The target is a J domain-containing protein from an Acidobacteriota bacterium. Its binding site combines a largely hydrophobic helix face with an exposed strand edge, bordered by charged residues and loops.

Target sequence: MPTTTTNFFTDCRTIEEVKNRYRDLAKKYHSDLGGDTATMQFINAEYTEAMRRAIPAEENEYRREQANAGFEPLREAIEFAVTLPENVSVIIRGFWLWLEGETYLYKDRIKSFESADKIRFRWSKNKQSWYFAAVPSSNKSGKVYSFEEIELIYGREEITNRTRRDKLAA

The starting design is an 86-residue minibinder: MIIFKGPYSFSAKLLALLIIKMAERNKDAEISVTKKYLGKGLYEYQIDAYKKDGSKRTIKIESFENFTVDVKTSKDGKVDLEIELN

Backbone model:
Amino acid sequence: MPTTTTNFFTDCRTIEEVKNRYRDLAKKYHSDLGGDTATMQFINAEYTEAMRRAIPAEENEYRREQANAGFEPLREAIEFAVTLPENVSVIIRGFWLWLEGETYLYKDRIKSFESADKIRFRWSKNKQSWYFAAVPSSNKSGKVYSFEEIELIYGREEITNRTRRDKLAA
Amino acid sequence: MIIFKGPYSFSAKLLALLIIKMAERNKDAEISVTKKYLGKGLYEYQIDAYKKDGSKRTIKIESFENFTVDVKTSKDGKVDLEIELN
Repeated sequence: MPTTTTNFFTDCRTIEEVKNRYRDLAKKYHSDLGGDTATMQFINAEYTEAMRRAIPAEENEYRREQANAGFEPLREAIEFAVTLPENVSVIIRGFWLWLEGETYLYKDRIKSFESADKIRFRWSKNKQSWYFAAVPSSNKSGKVYSFEEIELIYGREEITNRTRRDKLAA
Repeated sequence: MIIFKGPYSFSAKLLALLIIKMAERNKDAEISVTKKYLGKGLYEYQIDAYKKDGSKRTIKIESFENFTVDVKTSKDGKVDLEIELN
């Protein structure tokens, strides 16, 4: 019974275990393969919670620090990328921004862009694309933009039944 | 106005930033967000700005988080945006 109290991820301890279990469950229960749509909905919901449980507190802090360090450079790269013509595709994967498509005509602009933290686009020969790696292996910058939006996010999350007067509403 | 429902995530912040910047850059455009499941828990969010001249600007972001996104464009490049983590 797909509505059983047994969690599909009960014995998963690590992120890799949760992802591997999800892949196997999706292969088994996906509706395109004769699976059960209701069961897949439960699996998807439980996956999110299992991922949250699998992240150690230390790794969660590490990831937050890495994301904070890379957020501003990534924002700068996004603002640059949207100035490029629409035949240049912009794809964000994790904390990396990729410029794909007809980039040759804009090579000099792409090469000259540099974030405040001195991060630049690099060419990937294998992908035939430019990439901007906003999250390096280590980040020596102390620049952290705390979440002005975090106050809105955590406030609303923590008080989910409270109507927040929104100072940002037009 | 920007509303996040559920635990904060950096993917949610990046998605909101992209939508806001797309709207600011394309003030007269209609902003559309399309979610596509790529498998293995990975989702693709495609943000399209449909300009009045018929052109389209697209940015994509991949995330392992399943969001419900409700975006309504208003005049002058502003948006009303709600992102819920499922």

Every structure and effect described here comes from a structure prediction model, not from binding measurements.

Initially, the binder's first helix lays Phe10, Leu14, Leu17 and Leu18 against a patch that includes target Phe71, Leu74, Ile78 and Phe95. Binder Lys60 and Glu62, on the fourth strand, pair backbone to backbone with the target strand at Val90 and Ile92. All mutations are in the binder.

## Variant 1: helix, strands and loop

The mutations are Leu18→Ile, Tyr43→Phe, Lys60→Glu and Phe64→Met. Leu18 rests on target Ile78 and Ile92, and Lys60 on target Ile91. Tyr43 and Phe64 have no lasting target contact.

By the model, this variant is far less likely to bind than the start, which remains the running best. The binder shifts, keeping its strand pairing and position 18 contacts, but Glu60 leaves target Ile91. Glutamate may cover that hydrophobic residue less well than lysine's longer chain, though its effect is not isolated.

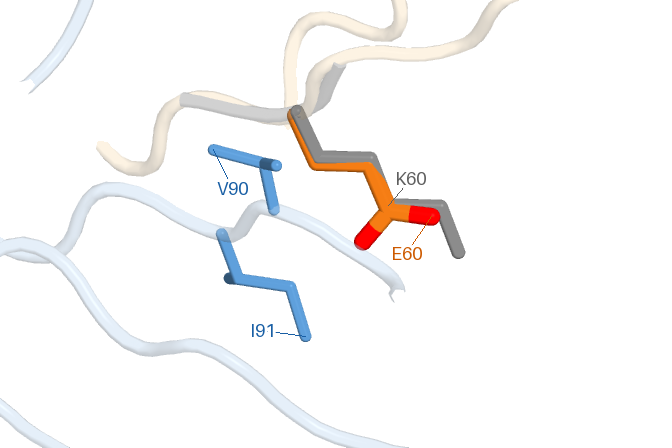
Lys60→Glu beside target Val90 and Ile91, with the old side chain gray, the new one orange and target residues blue. Only one of the repeated predictions is pictured each time, with dashes for its possible hydrogen bonds; the discussion ignores those that don't recur across predictions.

## Variant 2: polar side chains

Next come Ile20→Thr, Asn26→Tyr, Ile61→Gln and Phe64→Tyr. Of the original residues, only Ile61 steadily touches the target, at Ile92.

The model finds this design more likely to bind, and it becomes the running best, carrying all four mutations forward. Gln61 still meets target Ile92, and Thr20 grazes target Leu168. In the binder's loops, Tyr26 hydrogen-bonds to the backbone of target Val82, while Tyr64 lies against target Phe147 and Glu148, its backbone bonding to target Glu151. The wider footprint plausibly helps, but no single mutation can take the credit.

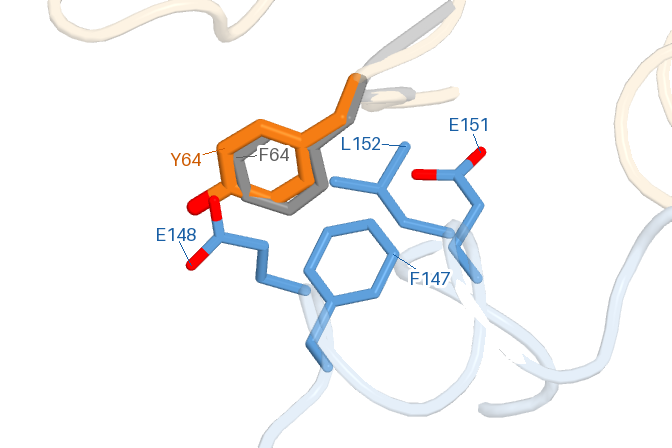
Phe64→Tyr with target Phe147, Glu148, Glu151 and Leu152.

## Variant 3: a charge reversal

Pro7→Ile alters a loop residue that brushes target Ile159 and Asn161. Lys21→Glu replaces a helix residue that sits against target Arg75 and forms a salt bridge with target Glu79.

Predicted binding becomes far less likely, and the model cannot place the binder reliably. Glu21 may repel target Glu79, or the loop may need proline's rigidity.

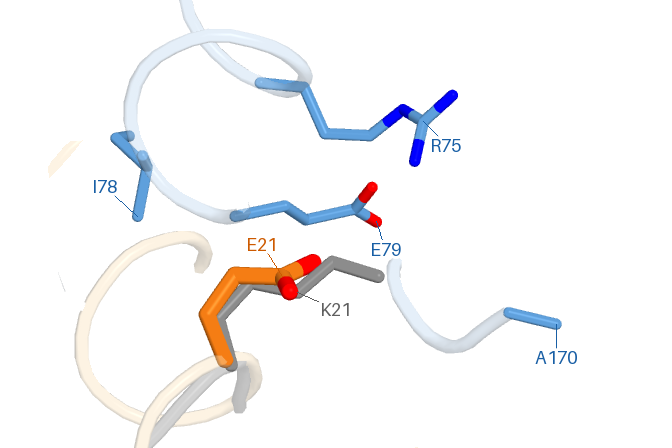
Lys21→Glu near target Arg75, Ile78 and Glu79.

## Variant 4: helix and pairing strand

This variant combines Leu17→Tyr, Thr20→Gly, Lys60→Glu and Glu62→Val. Leu17 nestles among target Phe71, Arg75 and Ile78, while Thr20 is peripheral. Lys60 and Glu62 both touch target Ile91, and Glu62 forms a salt bridge with target Arg93.

It is much less likely to bind, by the model, with no dependable complex. Valine cannot keep the salt bridge and glycine tends to loosen helices, so several causes are plausible.

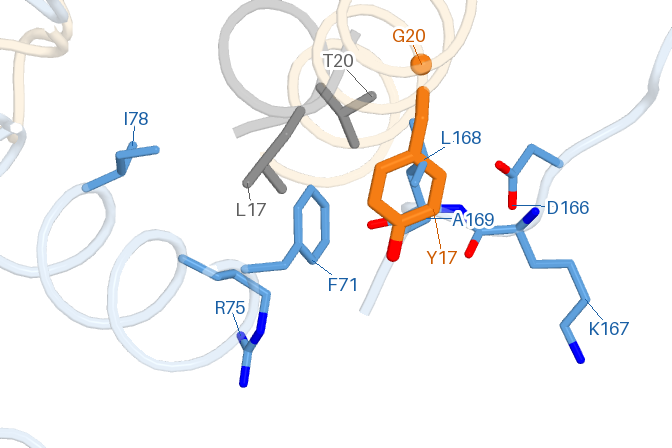
Leu17→Tyr and Thr20→Gly with target Phe71, Arg75, Ile78 and Leu168.

## Variant 5: charged side chains

Here the mutations are Leu17→Arg, Leu18→Lys, Glu24→Asp and Gln61→Glu. Both leucines contact target Ile78, Leu18 and Gln61 meet target Ile92, and Glu24 has no regular partner.

The modelled chance of binding falls sharply, and no clear arrangement emerges. A likely cost is burying charges against the target's isoleucines, which offer nothing to replace lost water.

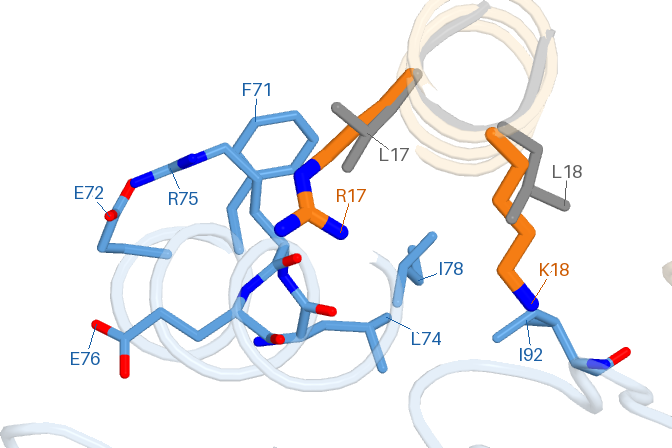
Leu17→Arg and Leu18→Lys with target Phe71, Arg75, Ile78 and Ile92.

## Variant 6: rearranging aromatics

Phe4→Tyr, Ser9→Tyr, Phe10→Leu and Glu65→Asp arrive together. Phe4 pairs with the backbone of target Arg164, and Ser9 skims target Gly155 and Arg156. Phe10 presses on target Ala67, Asn68 and Phe95, while Glu65 forms a salt bridge with target Arg156.

The model rates this variant far less likely to bind and leaves its position uncertain. Leucine may underfill the space of Phe10's ring, and aspartate may not reach target Arg156.

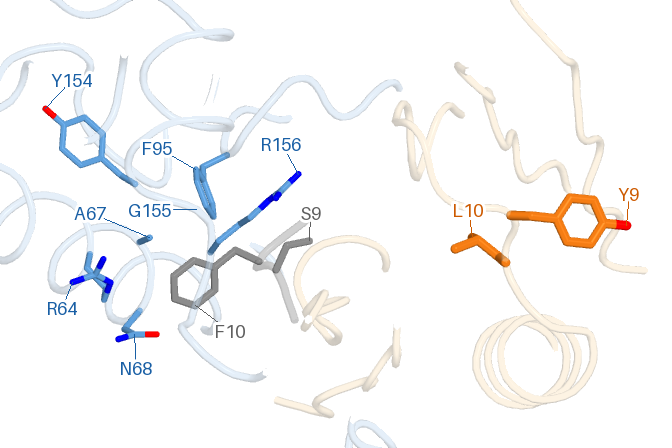
Ser9→Tyr and Phe10→Leu near target Ala67, Asn68, Phe95 and Gly155.

## Variant 7: one helical turn

Leu17→Arg returns, now with Thr20→Ala. Leu17 touches target Phe71, Arg75 and Ile78, whereas Thr20 only just reaches target Leu168.

Binding is about as likely as before, by the model, so the running best stays. Arg17 retains only target Phe71, Ala20 has no steady partner, and some contacts elsewhere disappear. Arginine's hydrocarbon stem may partly stand in for leucine, which points toward the other mutations in variant 5.

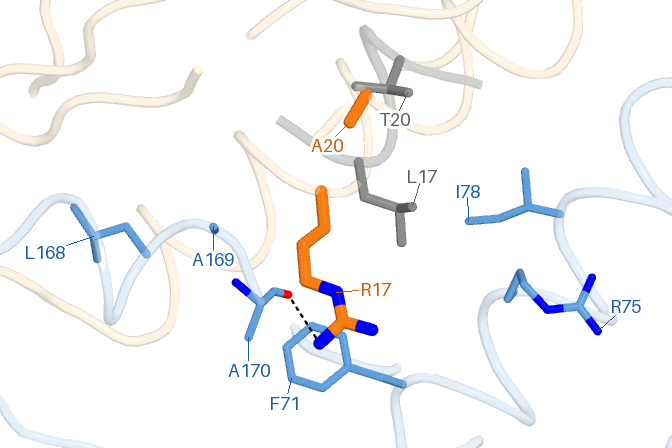
Leu17→Arg and Thr20→Ala with target Phe71, Arg75, Ile78 and Leu168.

## Variant 8: the amino terminus

Met1→Trp and Ile2→Glu change first-strand residues that lie against target Arg165 and Leu168, respectively.

The predicted likelihood of binding hardly moves, and neither mutation is kept. Trp1 grazes target Arg164, and Glu2 forms a salt bridge with it. The terminus may simply trade one set of contacts for a comparable one.

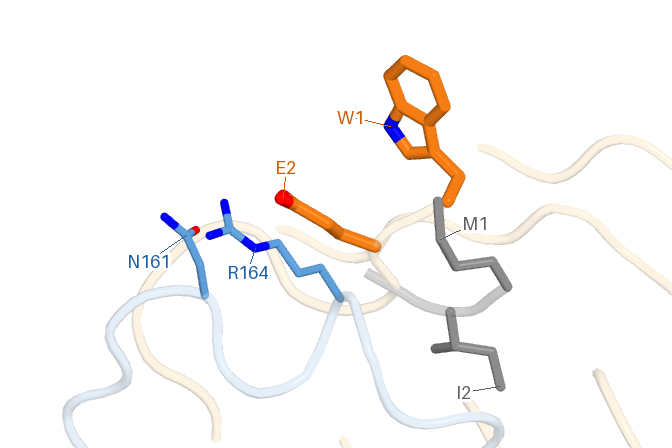
Met1→Trp and Ile2→Glu near target Asn161 and Arg164.

## Variant 9: two leucines

Leu14→Ile alters a helix residue seated against target Phe71, Leu74 and Phe95. Leu42→Tyr alters a third-strand residue that lightly touches target Phe147.

This pair leaves the design far less likely to bind, by the model. The binder moves, Ile14 keeps only target Phe71, and Tyr42 makes no lasting contact. Isoleucine branches closer to the backbone and may fit this patch poorly, though Tyr42 could also contribute.

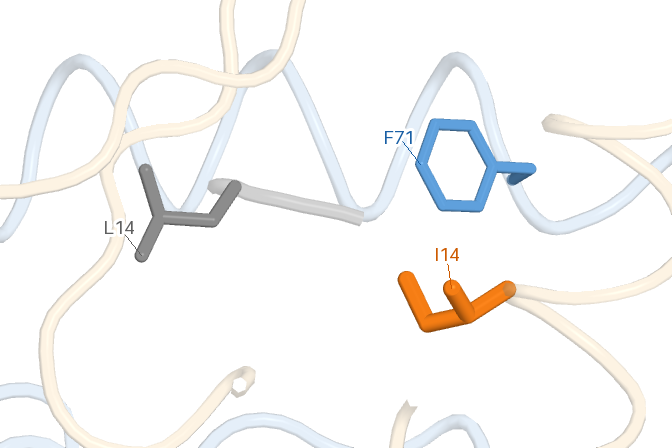
Leu14→Ile beside target Phe71.

## Variant 10: phenylalanines in the helix

The mutations are Phe4→Met, Leu14→Phe, Met22→Phe and Lys60→Glu. Phe4 pairs with target Arg164, Leu14 sits in the hydrophobic patch, Met22 brushes target Val82, and Lys60 covers target Ile91.

The model puts binding as much less likely and finds no convincing placement. Lys60→Glu is a suspect, having also appeared in variants 1 and 4, but always with other changes.

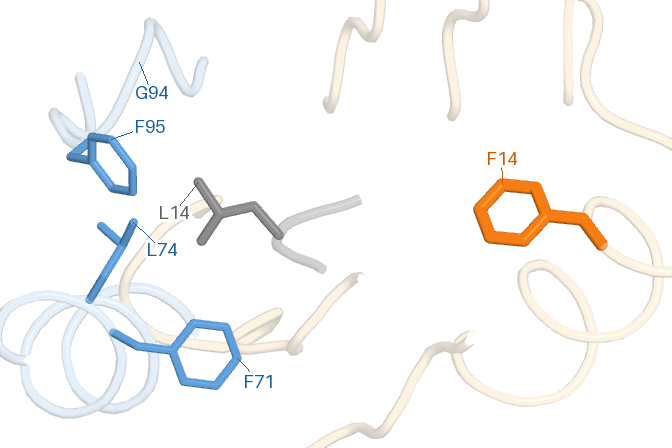
Leu14→Phe among target Phe71, Leu74, Gly94 and Phe95.

## Variant 11: position 14 in new company

Leu14→Phe now comes with Phe4→Asp, Ser9→Glu and Ser63→Ala. Leu14 and Phe4 have the contacts just described, Ser9 skims target Gly155 and Arg156, and Ser63 hydrogen-bonds to target Glu151.

By the model, the variant is about as likely to bind as the running best, which stands. The binder shifts, and Asp4, Glu9 and Ala63 lack steady contacts, yet Phe14 holds target Phe71, Leu74 and Phe95. Covering that patch may matter more than whether leucine or phenylalanine does it.

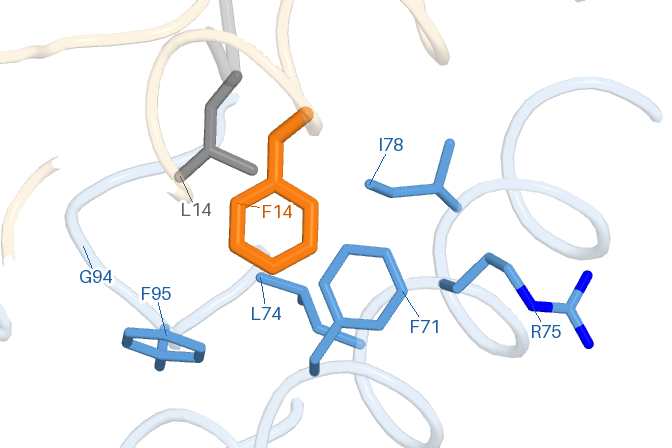
Leu14→Phe with target Phe71, Leu74, Ile78 and Phe95.

## Variant 12: fourth-strand charges

Lys56→Glu changes a residue in light contact with target Glu86. Glu62→Phe replaces the salt-bridge partner of target Arg93.

Binding is predicted to be far less likely, with no trustworthy complex. As in variant 4, losing the salt bridge could be responsible, and Glu56 might also repel target Glu86.

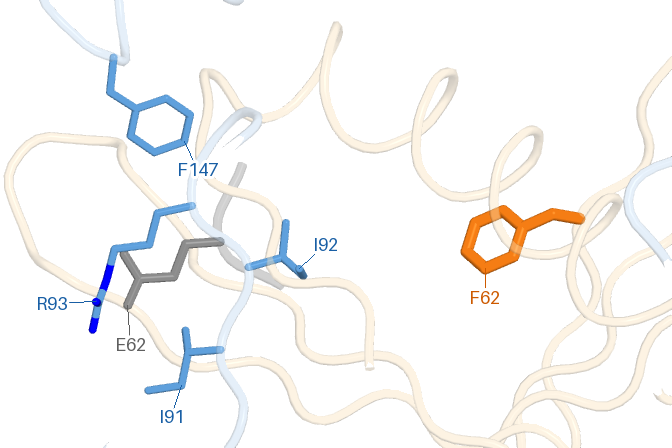
Glu62→Phe beside target Ile91, Ile92, Arg93 and Phe147.

## Variant 13: shorter side chains

This variant carries Tyr8→Thr, Glu24→Ser, Lys60→Leu and Glu65→Asp. Loop residue Tyr8 pairs with the backbone of target Glu157 and leans on target Arg164. Lys60 meets target Ile91, Glu65 bridges to target Arg156, and Glu24 has no steady contact.

The design is much less likely to bind, according to the model, which cannot settle on a placement. The shorter side chains at 8, 60 or 65 may fall short of their partners.

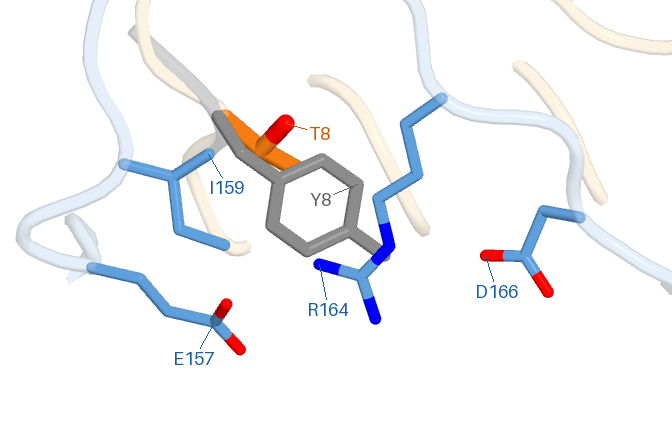
Tyr8→Thr near target Glu157, Ile159, Arg164 and Asp166.

## Variant 14: loop positions

Tyr8→Phe, Ser9→Glu, Tyr64→Asp and Asp76→Asn all fall in loops. Tyr8 and Ser9 lie along target residues 155 to 157, Tyr64 rests on target Phe147 and Glu148, and Asp76 has no regular partner.

By the model, binding becomes far less likely. The binder shifts: Phe8 and Asn76 lack steady contacts, Glu9 grazes target Arg64, and Asp64 forms a salt bridge with target Arg63. Binder Leu14 loses target Phe71 and Phe95, and the new charge pair apparently cannot replace the lost packing.

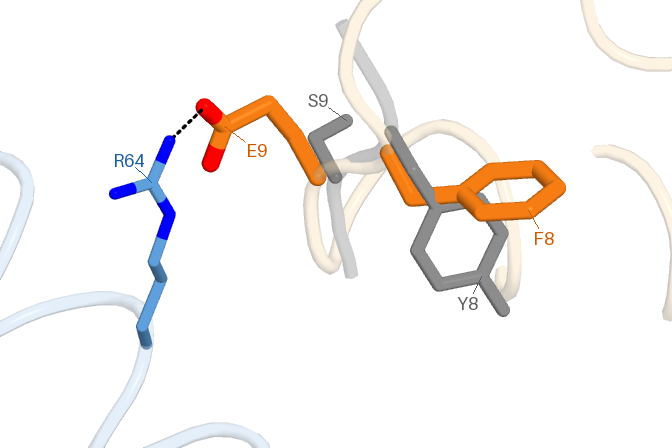
Tyr8→Phe and Ser9→Glu with target Arg64.

## Variant 15: larger rings and an aspartate

The set is Phe4→Tyr, Ser9→Ile, Gln61→Asp and Tyr64→Trp. Phe4 and Ser9 meet the target's carboxy-terminal stretch, Gln61 touches target Ile92, and Tyr64 covers target Phe147.

The model judges this design far less likely to bind and gives no reliable structure for the complex. Like variant 5, it puts an acid beside hydrophobic target Ile92, a possible cause, though tryptophan might also be too bulky.

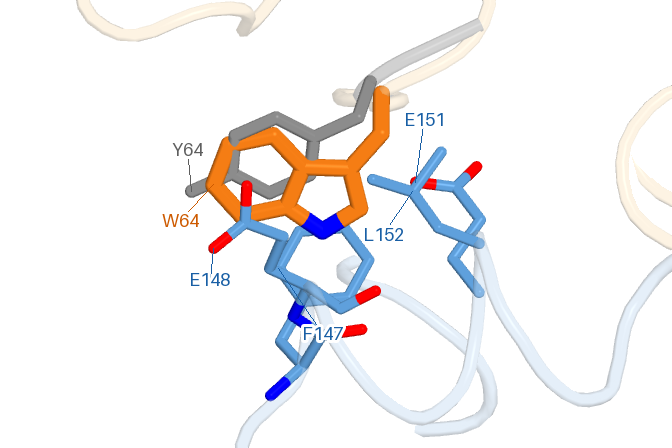
Tyr64→Trp with target Phe147, Glu148, Glu151 and Leu152.

## Variant 16: two basic residues

Lys21→Ala and Arg25→Tyr remove positive charges from the helix. Lys21 bridges to target Glu79 but also sits close to the positive target Arg75. Arg25 rests on target Val82.

This variant is more likely to bind, by the model, and becomes the running best. Ala21 lightly touches target Ile78, Glu79 and Val82, while Tyr25 covers target Val82 and Thr83, and binder Met22 settles onto target Val82. Relief of repulsion and added packing may outweigh the lost salt bridge, although neither mutation is tested alone.

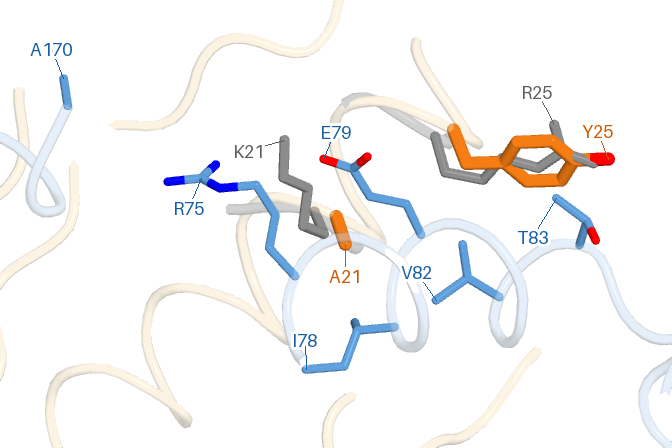
Lys21→Ala and Arg25→Tyr with target Arg75, Glu79, Val82 and Thr83.

## What this target wants

The overall best is variant 16, which the model finds far more likely to bind than the start. It carries Ile20→Thr, Lys21→Ala, Arg25→Tyr, Asn26→Tyr, Ile61→Gln and Phe64→Tyr.

Final sequence: MIIFKGPYSFSAKLLALLITAMAEYYKDAEISVTKKYLGKGLYEYQIDAYKKDGSKRTIKQESYENFTVDVKTSKDGKVDLEIELN

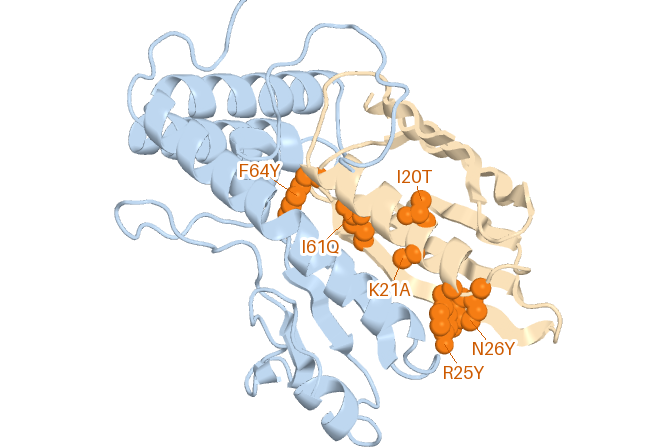
The whole final complex, with the target pale blue, the binder pale orange and side chains that differ from the start as orange spheres.

The predictions favor a hydrophobic helix face, with binder Phe10, Leu14 and Leu18 covering target Phe71, Ile78, Ile92 and Phe95. Phenylalanine at 14 and arginine at 17 can be tolerated, without evident gain. Farther along, the favored combination is a small, neutral residue at 21 with tyrosines at 25 and 26, around target Val82.

They also favor strand pairing with target Val90 and Ile92, supported by binder Lys60, an uncharged residue at 61, and Glu62 opposite target Arg93. Beyond the strand, binder Tyr64 supplies a ring for target Phe147, and binder Glu65 an acid for target Arg156.

The changes to avoid are inferred from combined mutations, so each remains a suspect. In the binder, the predictions disfavor variants with isoleucine at 14, a charge at 18, acids at 21, 60 or 61, a hydrophobic residue at 62, a shorter acid at 65, or no aromatic ring at 8, 10 or 64.